Mutating a minibinder against aldehyde ferredoxin oxidoreductase

The target was aldehyde ferredoxin oxidoreductase from Tepidicaulis, possibly a single domain of it.

Target sequence: MKKFTFYEVKIEEIEPGIVVTDYGSQLVTPVLLADLLDRLAREWGDTKIAMLTIAPSATEMGKFTSVVEEKNASGFIIASAVLASNQLQRELIRVVHGQKQTAHPRRIFEDKEEAIAWLREELHGR

Starting binder: SRTIDDLTPEETKVAVRVVEKFVKKGEKEVTIKQIRKVLPKADPEFLRLTLLAFRLYNFFSLF

Folding the sequences together gives this model.
Amino acid sequence: MKKFTFYEVKIEEIEPGIVVTDYGSQLVTPVLLADLLDRLAREWGDTKIAMLTIAPSATEMGKFTSVVEEKNASGFIIASAVLASNQLQRELIRVVHGQKQTAHPRRIFEDKEEAIAWLREELHGR
Amino acid sequence: SRTIDDLTPEETKVAVRVVEKFVKKGEKEVTIKQIRKVLPKADPEFLRLTLLAFRLYNFFSLF
Repeated sequence: MKKFTFYEVKIEEIEPGIVVTDYGSQLVTPVLLADLLDRLAREWGDTKIAMLTIAPSATEMGKFTSVVEEKNASGFIIASAVLASNQLQRELIRVVHGQKQTAHPRRIFEDKEEAIAWLREELHGR
Repeated sequence: SRTIDDLTPEETKVAVRVVEKFVKKGEKEVTIKQIRKVLPKADPEFLRLTLLAFRLYNFFSLF
């Protein structure tokens, strides 16, 4: 199972089909994010994965206008969980998820193990 | 030096409302000057954190 760092984003397949991306505290830019999404497609694009995103703890963020407009369809990600320990982040994610429907289920979590358990359920397709 | 972890519940509500306002207007990018116009009495750190909230909104739209 794959484990690597890309632009200081830690990426690990922790179980078959469950991929964790951890942005840490680095500045997240549109170039970083576009390159990261392309890298994920190269690694897992021929499969189906459930993804856990650990929300960035960065004090700065880049502009994402063009990336947002381009990346609303990712066929290999069948479920998406976001781990957000901060109240502002959770409120923002709720607003986004409520406004925009995706082809796959998306959920917010405060607890990593709960997120992984949900992703297992989605991945196994009951 | 403030982070989003330092926001009070009231400040969080205000920041989210400002973000929603700019999103509803179709703004793809915002500036500190634009946020100041909506929050004329906010301290500079809160303006910076509100800009960060807008960018986080856009980041989370991908996930």

Every structure and outcome here was computed, by predicting the complex and assessing its interface, and none was measured.

1. We begin with D5H, L52F and F63M, and the bottom line was that predicted binding stayed about the same. In the binder's opening loop, His5 preserved a hydrogen bond to target Asn86. In helix 3, Phe52 exchanged target Thr59 and Glu60 for Ala58. At the tail, Met63 kept target Leu33 and Thr53 but lost Met51. The starting design remained the reference.

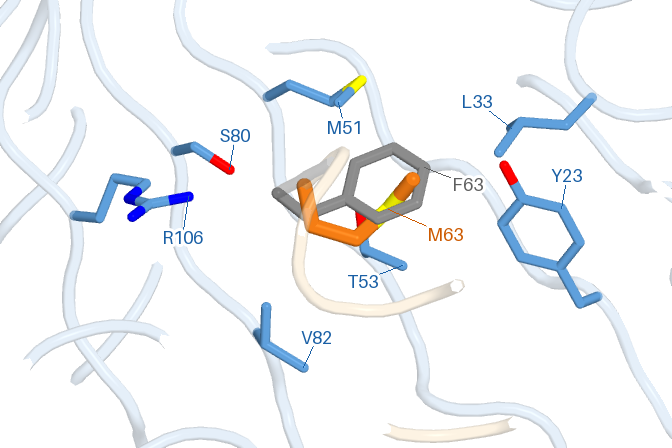
F63M near target Leu33, Met51 and Thr53, with the old side chain gray, the new one orange and target residues blue. In every panel, a dashed line is a polar contact in that particular model; the discussion ignores those that don't recur across predictions.

2. Swapping in L52Y and F59W, both in helix 3, left a weaker predicted binder, and neither was kept. Tyr52 added a hydrogen bond to the backbone of target Ala58. Binder Phe59 had nestled among target Tyr23, Val28, Leu33, Pro56, Met61 and Phe64; tryptophan lost Leu33 and reached Thr53 and Ala55. The larger ring may have fitted this hydrophobic pocket less well.

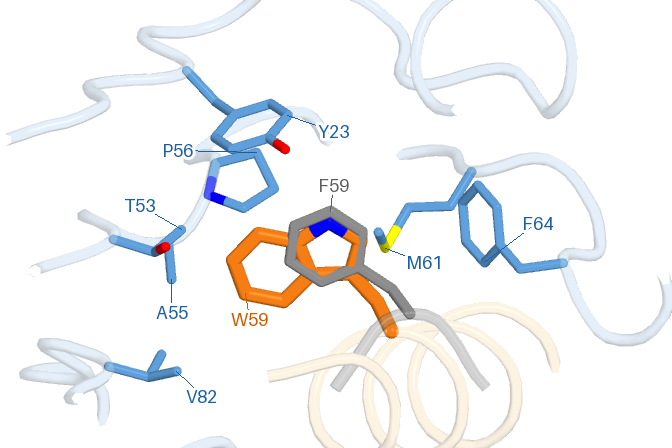
F59W among target Tyr23, Thr53, Ala55, Pro56, Met61 and Phe64.

3. Next came A15E, E29L and F60H, which left predicted affinity about where it was and the reference unchanged. Binder Glu15, in helix 1, stayed peripheral, while loop residue Leu29 gave up a salt bridge to target Lys63. In helix 3, His60 lost target Ala55 and Val82 but hydrogen-bonded to Gln89, perhaps offsetting the lost hydrophobic contact.

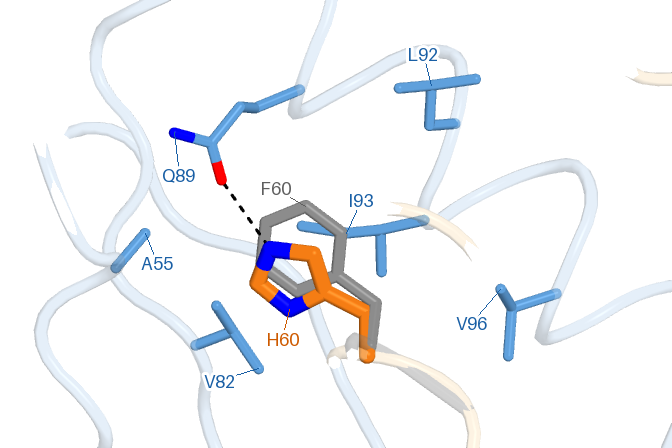
F60H beside target Ala55, Val82, Gln89 and Ile93.

4. With L56N and L62M in helix 3, modelled affinity fell, so the reference stood. Binder Leu56 had spanned target Met61 and Leu92; asparagine lost Leu92 and hydrogen-bonded to Gln89. Met62 retained the leucine's contacts and added target Lys71. A polar group in a greasy spot was a plausible cost, though hydrogen bonds to target Asn86 and Arg106 also disappeared elsewhere.

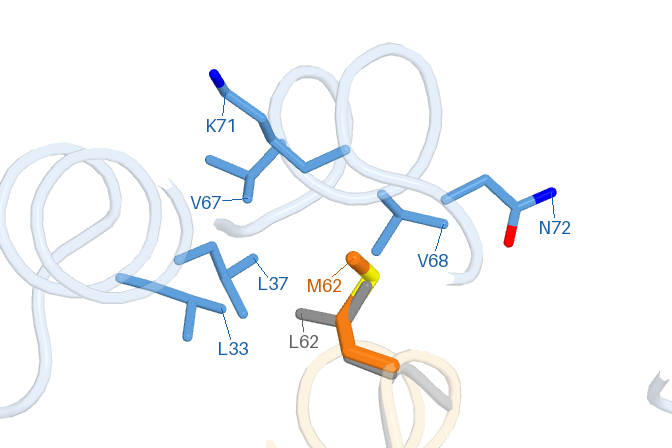
L62M near target Leu33, Val67, Val68 and Lys71.

5. For R48F and R55K, also in helix 3, the bottom line was much poorer predicted binding, and both were dropped. Binder Arg48 had only grazed target Thr59, and phenylalanine found no steady partner. Lys55 lost the arginine's hydrogen bond to the target Met61 backbone, while its own backbone bonded to Thr59. Binder Ile4 also lost its bond to target Asn86. The two mutations' effects could not be separated.

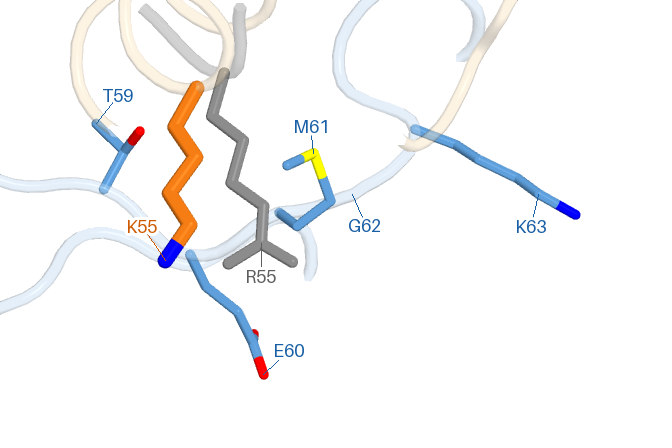
R55K beside target Thr59, Glu60 and Met61.

6. Introducing Y57W and F63Q made a far weaker predicted binder, so neither went forward. In helix 3, Tyr57 had lain against target Val95 and Val96 and hydrogen-bonded to Gln99; tryptophan, lacking the hydroxyl, kept only Val96. At the tail, Gln63 traded hydrophobic contacts for a hydrogen bond to target Thr53. Either change could have mattered.

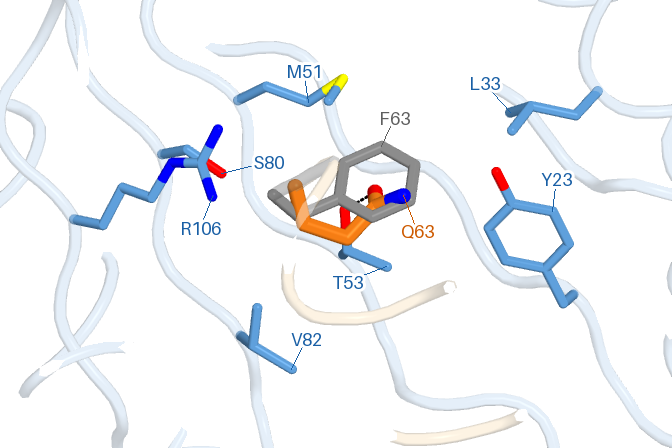
F63Q near target Leu33, Met51, Thr53 and Ser80.

7. The pair K28E and L62G left computed affinity essentially as it was, and the reference stayed. Reversing the charge at binder loop position 28 replaced a salt bridge to target Glu69 with one to Lys63. Gly62 surrendered the leucine's packing against target Leu33, Val67 and Val68, which suggested that this side chain was dispensable in this combination.

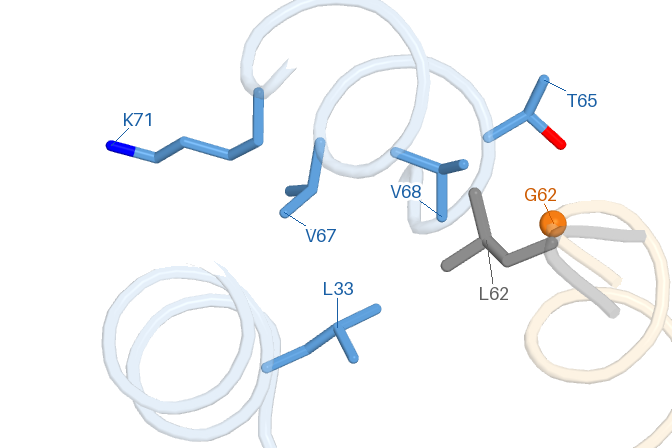
L62G near target Leu33, Val67 and Val68.

8. When E29D and Y57H went in, predicted affinity fell sharply, and both were discarded. The binder's shorter Asp29 still touched target Lys63, but without a salt bridge. His57 kept the hydrogen bond to target Gln99 yet lost Val95, as tryptophan had. Since that salt bridge had been lost harmlessly before, the tyrosine's fit looked the likelier issue.

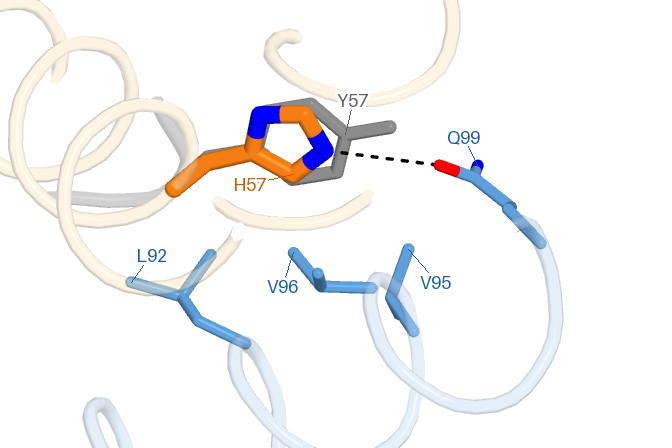
Y57H beside target Val95, Val96 and Gln99.

9. The verdict on the loop mutations L7Y and E29S was poorer predicted binding, leaving the reference in place. Binder Leu7 had rested against target Leu88, whereas tyrosine made no lasting contact, and Ser29 let go of target Lys63. Binder Ile4 and Asp5 both lost their hydrogen bonds to target Asn86, so the larger ring may have unsettled the opening loop.

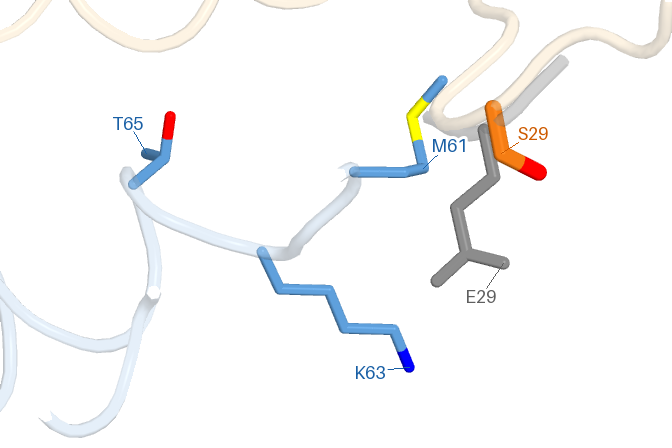
E29S near target Met61, Lys63 and Thr65.

10. Swapping in I4T and S61A gave a stronger predicted binder, which became the reference. In the opening loop, Ile4 had bonded to target Asn86 through its backbone; Thr4, small and bearing a hydroxyl, also hydrogen-bonded there and stayed against Leu88, though it lost Gln89. Ala61 kept its backbone bond to target Arg106. Threonine may have suited the polar neighbour, and alanine generally favors helices, but neither was tested alone.

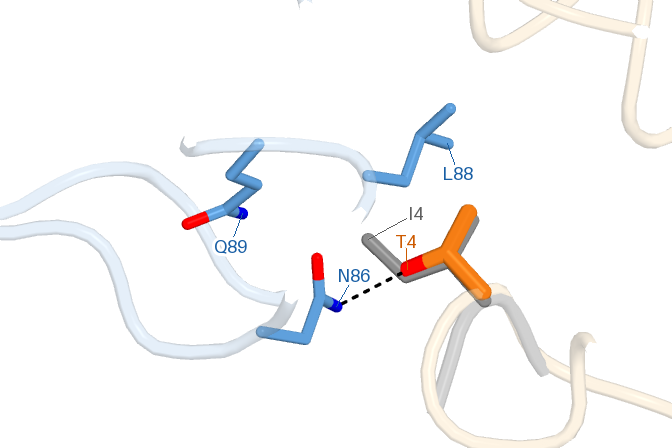
I4T beside target Asn86, Leu88 and Gln89.

11. Then came T4W and K28Q, which greatly weakened predicted affinity and were set aside. Binder Trp4 touched target Leu88 and Gln89 but made no hydrogen bond to Asn86, and binder Leu7 and Thr12 lost contacts nearby. Gln28 gave up the salt bridge to target Glu69. That bridge had been expendable earlier, pointing toward crowding by the tryptophan.

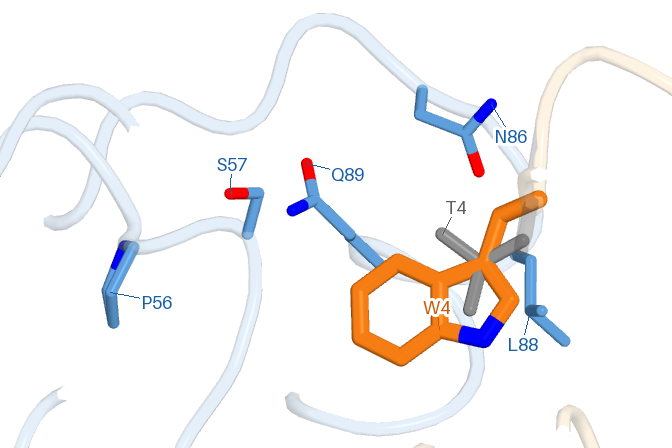
T4W near target Asn86, Leu88 and Gln89.

12. With K13R and K28E, modelled affinity held steady, and so did the reference. Binder position 13, in helix 1, had no steady target partner with either side chain. Glu28 lost the salt bridge to target Glu69 and merely brushed Thr65, further evidence that this charge pair contributed little.

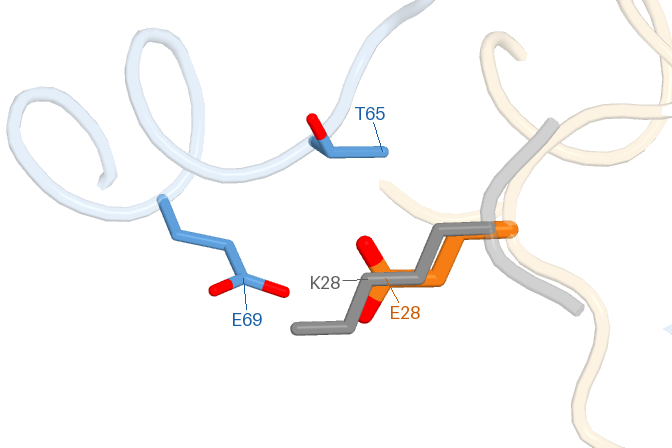
K28E near target Thr65 and Glu69.

13. For K28E, R55K and F63Q together, the bottom line was improved predicted binding, and all three joined the reference. Binder Glu28 now formed a backbone-to-backbone hydrogen bond with target Ser66 and touched Val67, while binder Asn58 gained target Thr65 and Ser66. Lys55 stayed against target Met61 without the arginine's hydrogen bond, and Gln63 made only glancing contacts. Each mutation had appeared in neutral or losing rounds, so the gain probably depended on the combination and its background, perhaps through closer seating against the target's Ser66 loop.

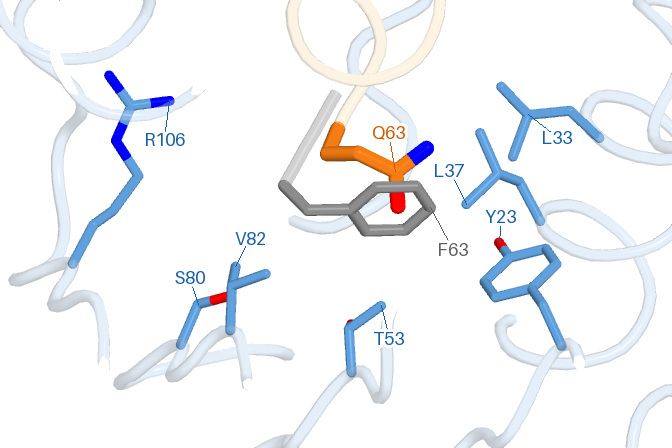
F63Q near target Tyr23, Leu33 and Thr53.

14. Putting in D5E and F54Y produced a weaker predicted binder, and neither was retained. The longer Glu5 touched target Asn86 but lost the aspartate's hydrogen bond. Tyr54, in helix 3, remained marginal beside the target's Ser66 loop, yet binder Glu28 and Asn58 both lost hold of Ser66. Either disturbance might have explained the decline.

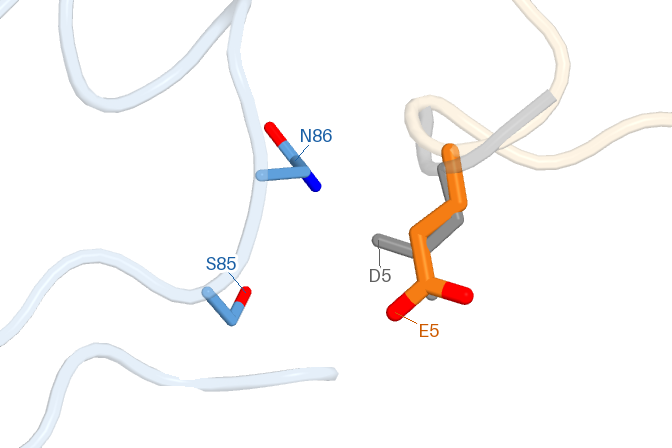
D5E beside target Ser85 and Asn86.

15. The trio E20D, L56I and Q63Y weakened predicted affinity greatly, so the reference stood. In helix 1, Asp20 traded contact with target Val95 for a hydrogen bond to Gln99. Branched Ile56 touched target Leu92 instead of Met61, and Tyr63 hydrogen-bonded to target Tyr23 and Arg106. However, the binder shifted position and Glu28 lost target Ser66 and Val67; the new bonds apparently could not compensate.

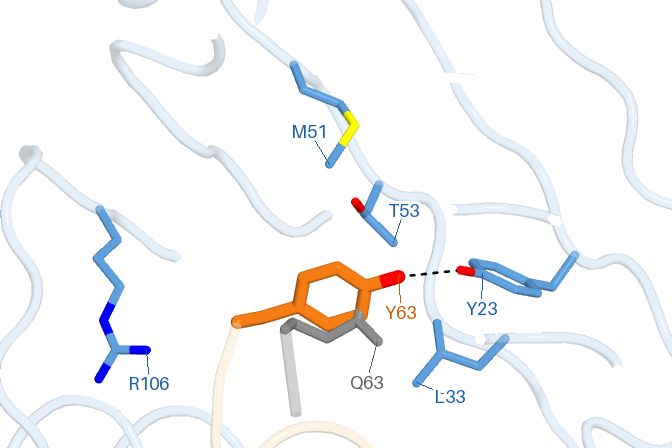
Q63Y among target Tyr23, Met51 and Arg106.

16. With P9G, E10D and E27K, computed affinity dropped steeply, and none was kept. Binder positions 9 and 10, early in helix 1, had little or no target contact before or after. Loop residue Glu27 had made a backbone hydrogen bond to target Ser66, which Lys27 lacked, and binder Glu28 lost target Val67. Loosening there could have contributed, as could glycine's flexibility.

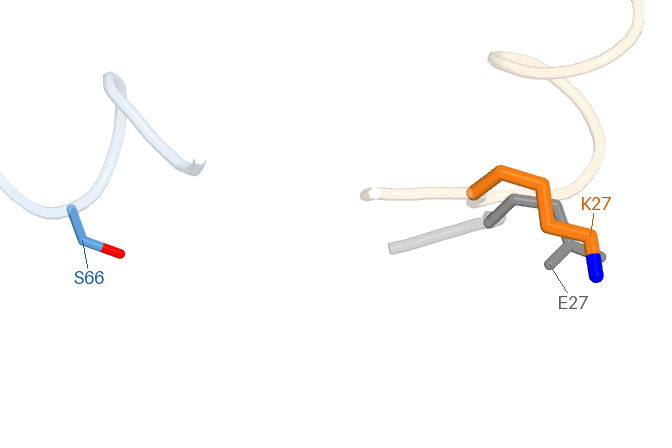
E27K near target Ser66.

17. The result of L52V, K55L and F60Y, all in helix 3, was much poorer predicted binding, and the reference remained. The shorter Val52 lost target Glu60 and Met61, while Leu55 kept Met61. Tyr60 retained the phenylalanine's contacts and added target Val96, though its hydroxyl may have suited those largely hydrophobic surroundings poorly. Binder Glu28 again parted from target Ser66.

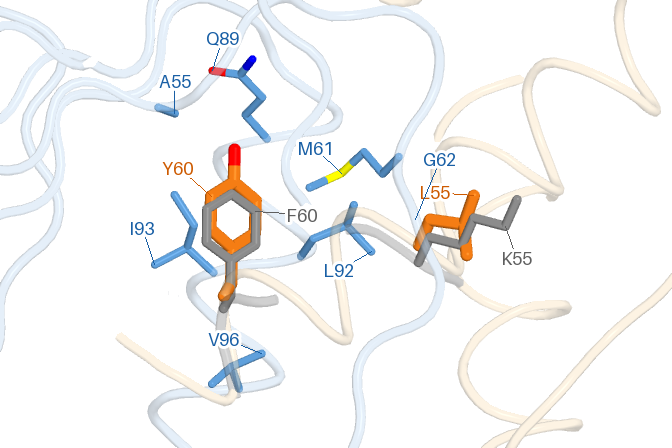
F60Y and K55L near target Ala55, Met61, Gln89, Leu92, Ile93 and Val96.

18. Swapping in L7F and F59I left a far weaker predicted binder, and both were dropped. Binder Phe7 still touched target Leu88. Ile59, however, reached only target Pro56 and Thr59, abandoning most of the phenylalanine's pocket. The binder shifted and lost hydrogen bonds to target Asn86 and Ser66. Like tryptophan, isoleucine seemed the wrong shape for this site.

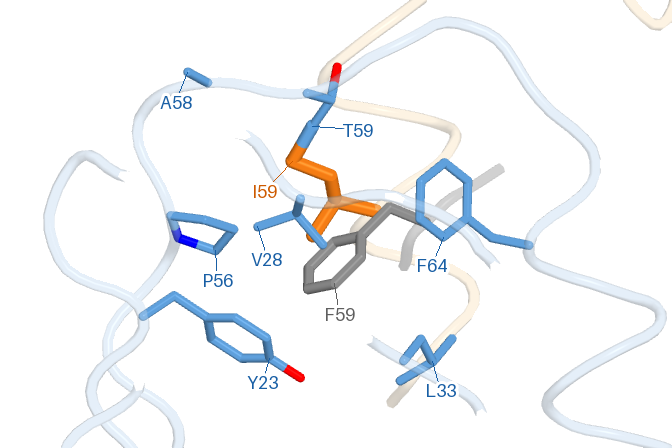
F59I near target Tyr23, Val28, Leu33, Pro56, Thr59 and Phe64.

The best design came from round 13 and carried I4T, K28E, R55K, S61A and F63Q. It was predicted to bind far better than the start, with a confidently modelled interface.

Final binder: SRTTDDLTPEETKVAVRVVEKFVKKGEEEVTIKQIRKVLPKADPEFLRLTLLAFKLYNFFALQ

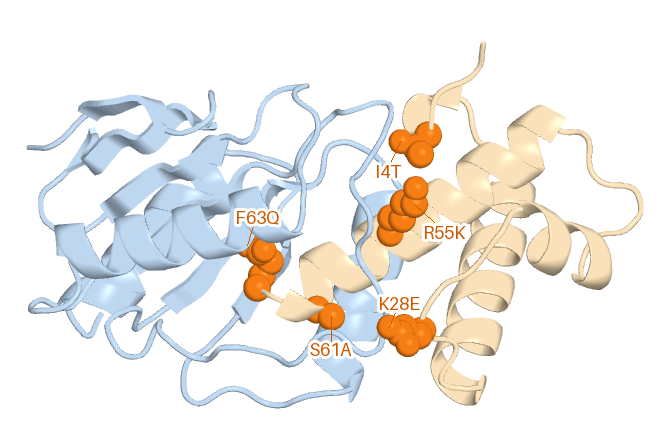
The final complex, with the target pale blue, the binder pale orange and side chains differing from the start as orange spheres.

So what did this target want? Mutations always came in groups, so these are inferences. The predictions favored a hydrophobic face on binder helix 3: Phe59 in the pocket around target Tyr23, Leu33 and Phe64, Tyr57 against target Val95, Val96 and Gln99, and leucines at 52 and 56 beside target Met61. Binder Phe60 lay against target Leu92 and Ile93, although histidine there, like phenylalanine at 52 and glycine at 62, was tolerated in one combination.

Around that core, the predictions favored small polar Thr4 and Asp5 bonding to target Asn86, Leu7 against target Leu88, and backbone bonds from binder Glu27 and Glu28 to target Ser66. Lys55 and Gln63 helped, if at all, only in context. The predictions argued against bulky rings at binder positions 4 and 7, reshaping 56, 57 or 59, and chasing salt bridges or extra hydrogen bonds at the expense of those anchors.